Q: What surface does this nanobody cover on its target, a nuclear transport factor 2 family protein from Alphaproteobacteria?

A: It lies across several strands, a loop and part of a helix. The structures and binding outcomes discussed here are all computational estimates, with no measurement behind them.

Q: Here are the sequences, each numbered consecutively rather than by an antibody scheme.

Target: MKLAALALAALLALPGAVQAQQLLESYTAYLSAHDHYNSRGVRLTAYWQVIRQDRANFHRFGTGDPQDEWDRFFGSMQNRAVMEQMILNGTVEPGVASYIVNNEVMVQVDVYGYGNQISYVNVTAY

Starting nanobody: QVQLVESGGGLVQAGGSLRLSCAASRRGGSIASMAWFRQAPGKEREFVAKIILLLGITTYGDSVKGRFTISRDNAEYLVYLQMDSLKPEDTAVYYCAARVFRERLPPGESYKYWGQGTQVTVSS

A model of the two together, with the target as the first chain:
């Protein structure tokens, strides 16, 4: 029976997380002046906070910028918190990180993972 | 489609300088960033330098900081890598890479378009 041998060989490969990873979402966002303050008016000093605030402004507060694209994940507050941690732990270069904190800038955010499970994000400035 | 052509490679003595060029075609959209990578025989490809073309922001690999400078020609899609204080360990094939505005890339990839590479050899 070929099925038993196939199941043993194919299913003992790696867990699905790494080999099943896909680009789940890609959006561009304009990080405008108001994305640099939280909802209480406090100036944000970390680039991951600015990027998270943009999604809160877009999805929750209805104050997104005209250039902001929709995304399928970050209407959820829990997903915004996950994104923030992934960006915090990511590899954005110090020059780009400083530019994001101090300037209005267009970014692209790429979301990778499996199905609805976010594994990591990449941020690219323009 | 973006086509990338590297030039300027060659043989140079340790302590010398060399300037690489990468010319990019404008087919298929606006190029957002360009980068240099290198690969020595038997080693993994290594990031060297990157420039975000619109913003002018540059980033360097740790092994080349202070010795290499990436720059652009403002009038064209032309990027340079000025390599100073060259060492034998800088010997590699140098590749130019590009990313287009709104490029959607698979996991683990940062650049879609790659040149054929140019050899740099630094003699002792």
């Amino acid at each position: 029976m070929k099925l038993a041998a196939l199941a043993l060989a194919a299913l003992l490969a790696l867990p699905g997380a790494v080999q099943a990873q896909q680009l789940l979402e890609s959006y561009t966002a304009y990080l405008s002046a108001h994305d640099h303050y939280n909802s209480r008016g406090v100036r944000l000093t970390a680039y991951w906070q600015v990027i998270r605030q943009d999604r809160a402004n877009f999805h929750r507060f209805g104050t997104g910028d005209p250039q902001d694209e929709w995304d399928r994940f970050f209407g959820s507050m829990q997903n915004r918190a996950v994104m923030e941690q992934m960006i915090l732990n990511g590899t954005v270069e110090p020059g780009v990180a400083s530019y994001i904190v101090n300037n209005e800038v267009m970014v692209q955010v790429d979301v990778y993972g499996y199905g609805n499970q976010i594994s990591y994000v990449n941020v690219t400035a323009y | 489609q973006v086509q990338l052509v590297e030039s300027g490679g060659g043989l140079v003595q340790a302590g010398g300088s060399l300037r690489l060029s990468c010319a990019a075609s404008r087919r298929g959209g606006s190029i957002a960033s360009m980068a240099w990578f290198r690969q020595a025989p038997g080693k993994e490809r290594e990031f060297v330098a990157k420039i975000i073309l619109l913003l002018g922001i540059t980033t360097y690999g740790d092994s080349v900081k202070g010795r290499f400078t990436i720059s652009r020609d403002n009038a064209e899609y032309l990027v340079y890598l000025q390599m100073d204080s060259l060492k034998p360990e800088d010997t590699a094939v140098y590749y130019c890479a590009a990313r287009v505005f709104r490029e959607r890339l698979p996991p683990g990839e940062s650049y879609k378009y790659w040149g054929q590479g140019t050899q740099v050899t630094v003699s002792s």

Each round mutates the parent, meaning the best design so far. What does A32S do in the binder's CDR1?

A: It is predicted to be harmless, but brings no gain, so the parent stays. A32 only grazes target Y126, and serine settles against that ring without apparent benefit.

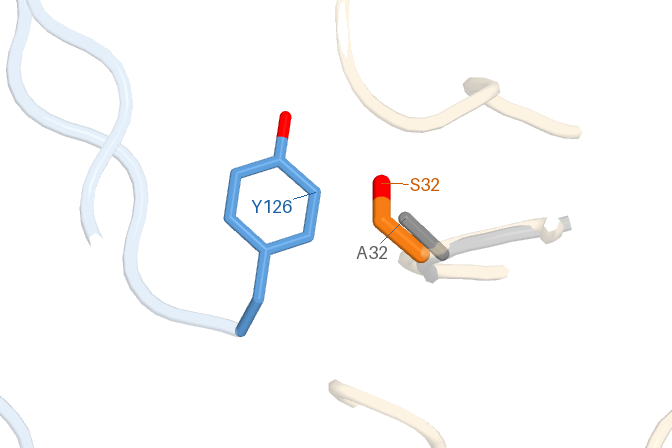
A32S beside target Y126, with the old side chain gray, the new one orange and the target blue. These views use one predicted model apiece and draw its polar contacts as dashes; only those that persist from model to model count as bonds in the text.

Q: What about R104S in CDR3?

A: The variant is a far poorer predicted binder and is dropped. R104 lies against target strand residues L23 and S26. With serine, no reliable binding arrangement emerges, perhaps because it is too short to cover that patch.

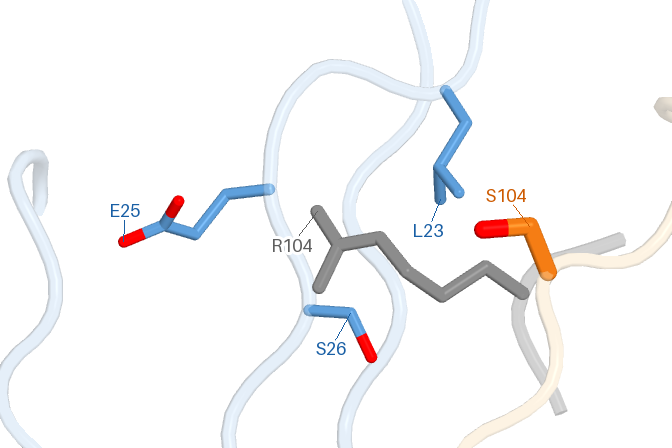
R104S with target L23, E25 and S26.

Q: And P106Y with P107G, further along CDR3?

A: Together they are predicted to be very harmful. P106 skims target Y112, while P107 rests on target Q21, Q22 and Y112. The variant cannot be placed with confidence. Losing both prolines may loosen the loop, but neither mutation can be blamed alone.

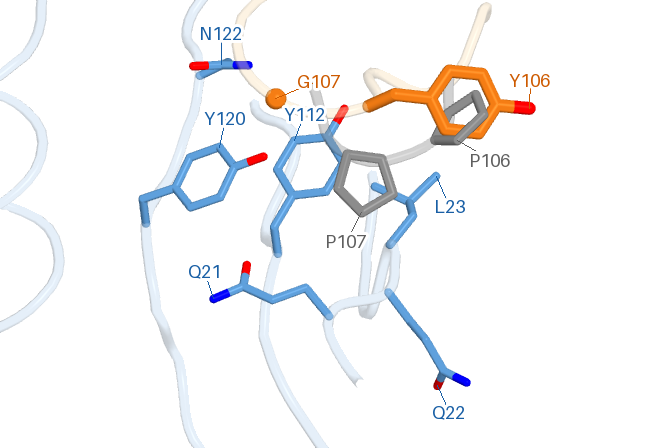
P106Y and P107G overlaid on the parent's pose, near target Q21, Q22 and Y112.

Q: How does F101L fare in the same loop?

A: It gives a poorer predicted binder. Both side chains lean on target Y126, so the contacts do not explain the decline.

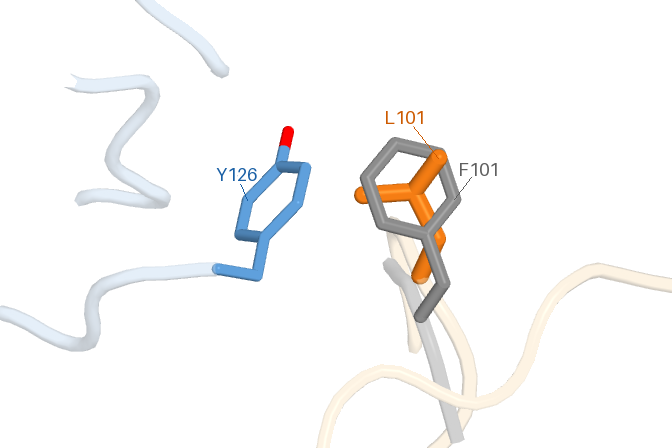
F101L beside target Y126.

Q: Suppose L55M in CDR2 joins L105F and P107T in CDR3?

A: That makes a much poorer predicted binder, with an uncertain placement. In the parent, L55 touches target Y99, L105 has a backbone hydrogen bond to target Y112, and P107 covers target Q21, Q22 and Y112. Any of these contacts could be disturbed.

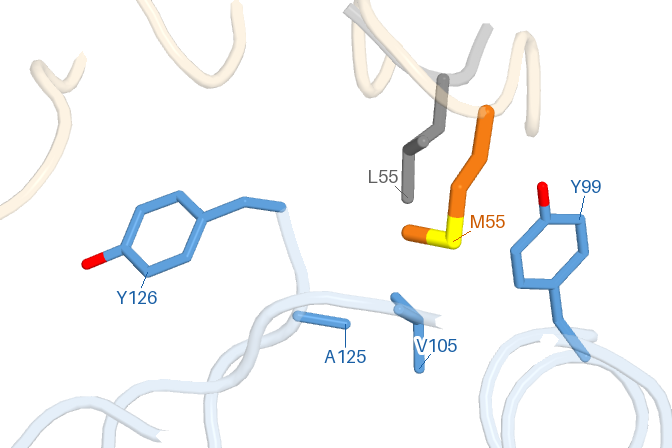
L55M with target Y99, V105, A125 and Y126.

Q: What happens with F101M and G108L in CDR3?

A: The pair is predicted to be strongly harmful. F101 sits against target Y126 and G108 just reaches target Y120, but the variant has no dependable pose. Leucine may crowd a spot suited to glycine, though its effect cannot be separated from methionine's.

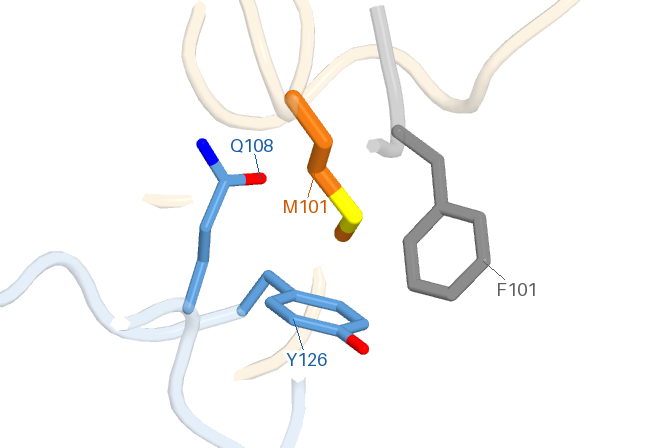
F101M near target Q108 and Y126.

Q: And I57M in CDR2 with P106D?

A: This is a poorer predicted binder. Binder position 57 keeps target Y99 and trades G95 for V96, while position 106 still only brushes target Y112. Binder R99 even gains a hydrogen bond to target T124, leaving no clear cause for the loss.

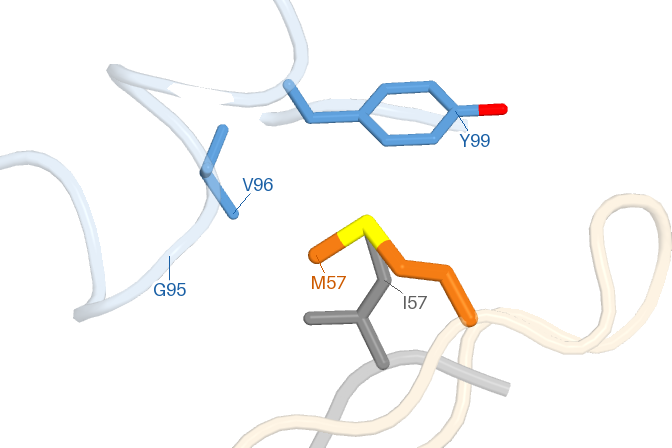
I57M with target G95, V96 and Y99.

Q: What comes of F101Y with R104L?

A: They are predicted to be very harmful, so the starting design remains the parent. There, F101 meets target Y126 and R104 meets target L23 and S26, while the variant's placement is unresolved. Losing arginine is a plausible cause, given R104S, but F101Y may contribute.

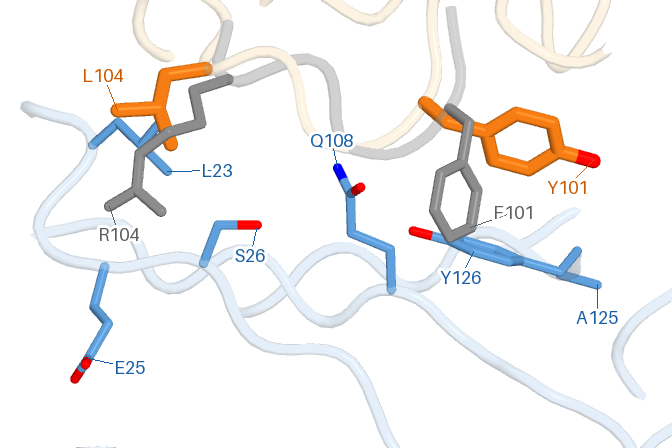
F101Y and R104L with target L23, S26, Q108 and Y126.

Q: How about L55I with F101V?

A: The result is a better predicted binder and becomes the parent. I55 retains the contact with target Y99 and adds Y126, which V101 also touches. Side chains that branch near the backbone may fit these rings well, though the credit belongs to the pair.

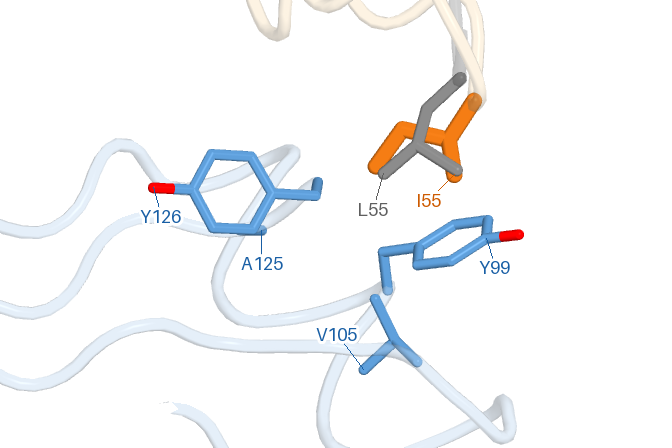
L55I with target Y99, V105, A125 and Y126.

Q: What do I52V and I57T in CDR2 do alongside R102P in CDR3?

A: The set is predicted to be helpful and is carried forward. The pose shifts, and binder position 52 moves from target A125 and Y126 to E93. Position 57 exchanges packing against target G95, V96 and Y99 for a hydrogen bond to the backbone of P94.

Proline gives up R102's salt bridge to target E69 and its hydrogen bonds to T28, Q108 and Y126, simply resting on T28 and Y126. Elsewhere, binder S33 gains a hydrogen bond to target E93, binder L54 picks up target Y99 and A125, and binder A32 leaves target Y126. The new seating may outweigh the lost bonds, but no mutation is isolated.

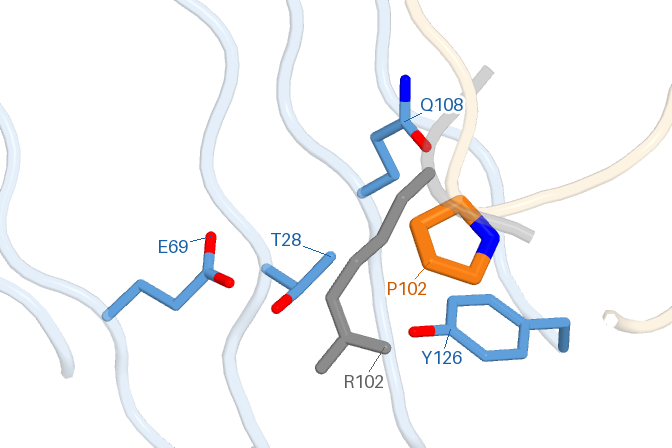
R102P with target T28, E69, Q108 and Y126.

Q: And L105Y by itself?

A: It yields a better predicted binder, the new parent. The backbone hydrogen bond to target Y112 persists. Binder R99 gains a hydrogen bond to target T124, while binder P102 and R104 lose touch with target T28 and S26, respectively. Tyrosine shows no new contact of its own, so it may act by adjusting the loop.

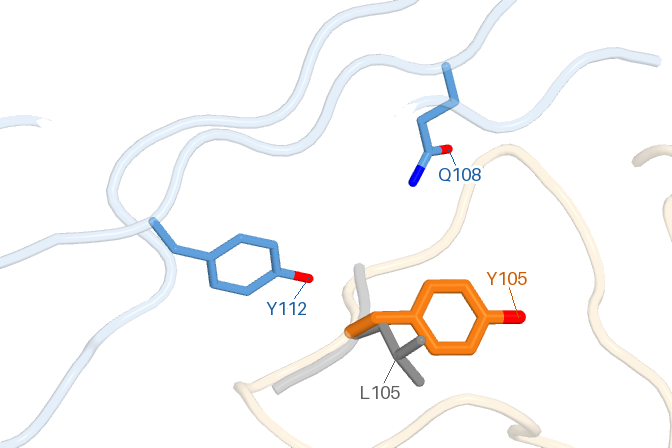
L105Y near target Q108 and Y112.

Q: What is the effect of E109V in CDR3?

A: It is predicted to be neutral and is not kept. Neither side chain stays in contact with the target, which probably explains why the charge is dispensable.

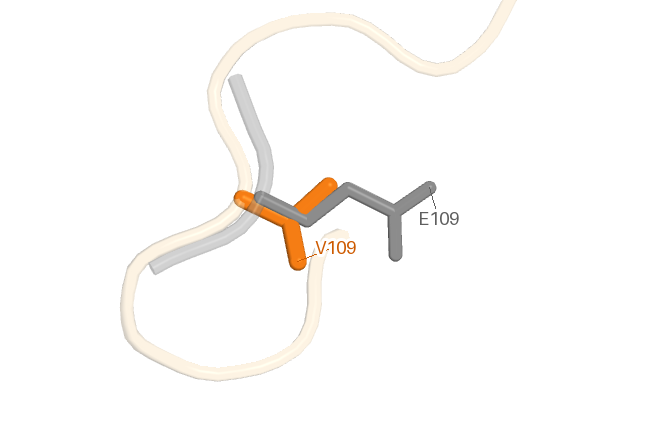
E109V, with no target residue close enough to draw.

Q: What about S33E, L54I and E103R, one in each CDR?

A: Together they are predicted to be harmless, and the parent stands. E33 replaces a hydrogen bond to target E93 with a nearby like charge. I54 keeps target Y99 and Y126 but loses A125, and binder T57 loses its packing against target P94. The contacts do not explain this tolerance. R103 preserves the backbone hydrogen bond to target Q108, which needs no particular side-chain charge.

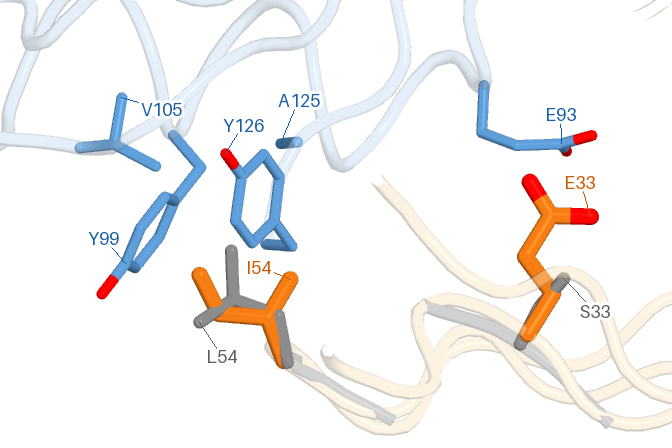
S33E and L54I with target E93, Y99, A125 and Y126.

Q: How does R104D fare?

A: It is a far poorer predicted binder, with no trustworthy pose. R104 lies along target L23 in the parent. Aspartate, like serine and leucine, lacks arginine's reach and positive charge, and either property could matter.

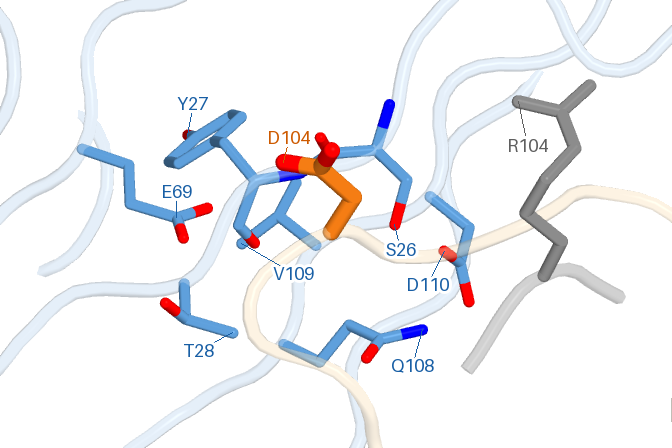
R104D overlaid on the parent's pose, with target S26, T28, E69, Q108 and D110.

Q: And R99F in CDR3?

A: That mutation is predicted to be very harmful. Arginine forms a salt bridge with target D110 and a hydrogen bond to T124, whereas phenylalanine merely touches T124. Binder S33's bond to target E93 and binder T57's packing against target P94 also go. This polar patch of strand appears to need a charged partner.

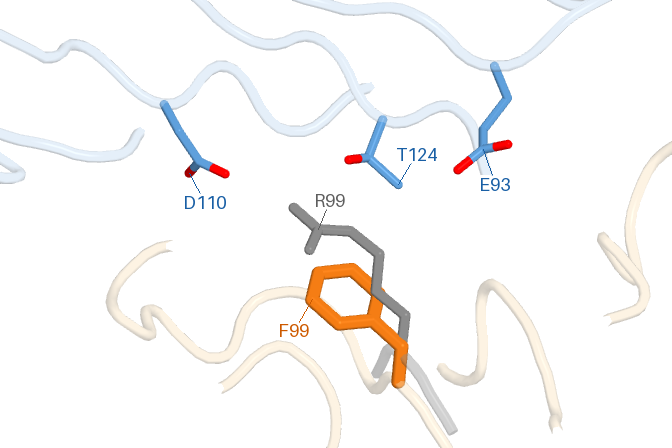
R99F with target E93, D110 and T124.

Q: What does S33H change?

A: It is an equally good predicted binder and is not adopted. Histidine presses against target E93 where serine made a hydrogen bond, suggesting that bond is optional.

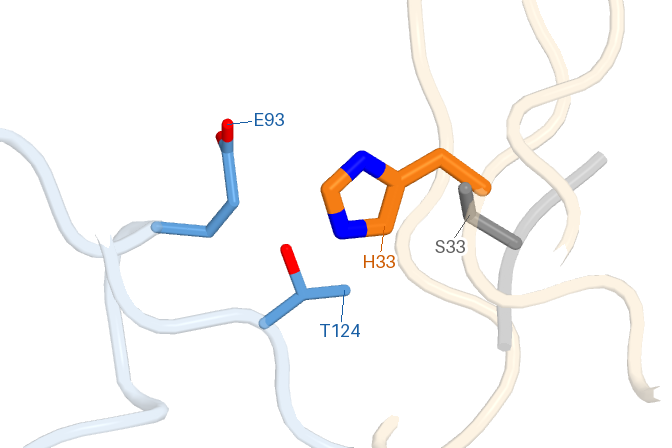
S33H near target E93 and T124.

Q: What about T59W in CDR2?

A: Tryptophan is predicted to be harmless, and the parent is retained. It turns a glancing contact with target P94 into a fuller one, and binder K50 now meets P94 too, without evident benefit.

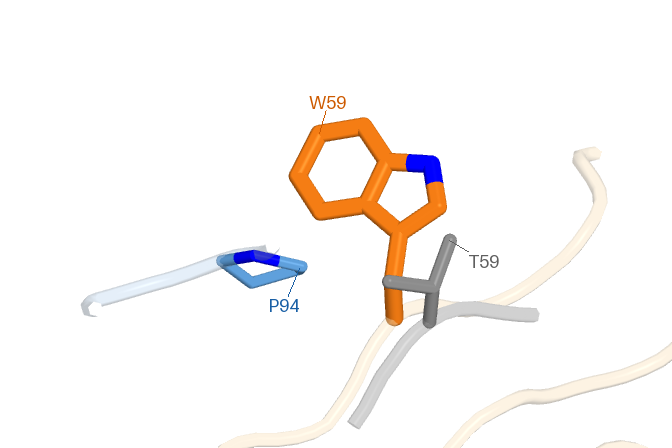
T59W beside target P94.

Q: And R99I, V101I and P107K together?

A: They make a much poorer predicted binder. I99 loses arginine's bonds to target D110 and T124. I101 keeps valine's contacts with target Q108, T124 and Y126, while K107 holds target Q21 and Y112 but loses Q22. Binder S33's bond to target E93 also disappears. Given R99F, the missing arginine is a likely contributor.

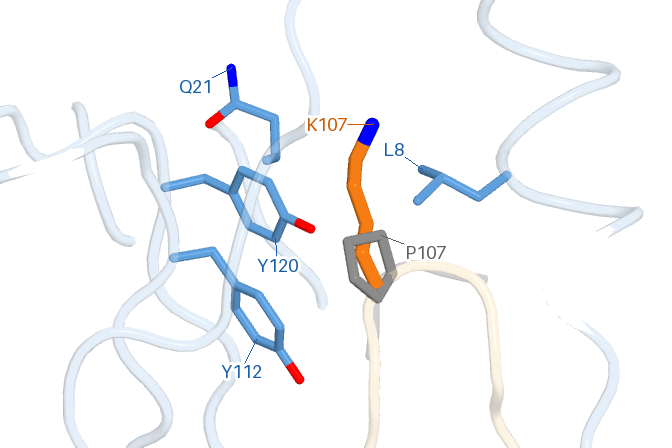
P107K, with the parent overlaid on the new pose, near target L8, Q21, Y112 and Y120.

Q: Which design comes out best overall?

A: The one carrying I52V, L55I, I57T, F101V, R102P and L105Y. It is a far better predicted binder than the start, with a confidently modelled interface.

Its sequence is: QVQLVESGGGLVQAGGSLRLSCAASRRGGSIASMAWFRQAPGKEREFVAKIVLLIGTTTYGDSVKGRFTISRDNAEYLVYLQMDSLKPEDTAVYYCAARVVPERYPPGESYKYWGQGTQVTVSS

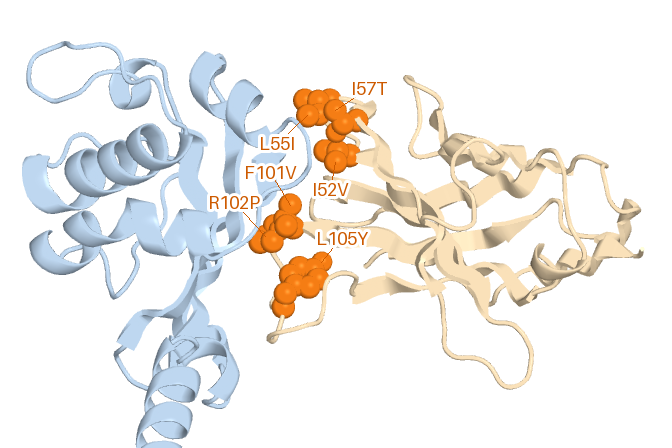
The final complex, with the target pale blue, the binder pale orange and side chains that differ from the start as orange spheres.

Q: What does this target want from a binder?

A: The predictions most clearly favor arginine at binder position 99, facing target D110 and T124, and at 104, along target L23. They also favor a design with aliphatic L54, I55 and V101 around target Y99 and Y126, and with V52, T57 and P102, although those gains come only in combinations.

Binder K50 supplies a positive partner for target E93. CDR3 makes backbone hydrogen bonds from positions 103 and 105 to target Q108 and Y112, with tyrosine preferred over leucine at 105. P107 seems worth keeping against target Q21, Q22 and Y112, though it is never changed alone.

Binder positions 32, 33, 59 and 109 tolerate the mutations tried. The predictions argue against leucine at 101, against the tested combinations that alter positions 106 to 108, and above all against replacing R99 or R104.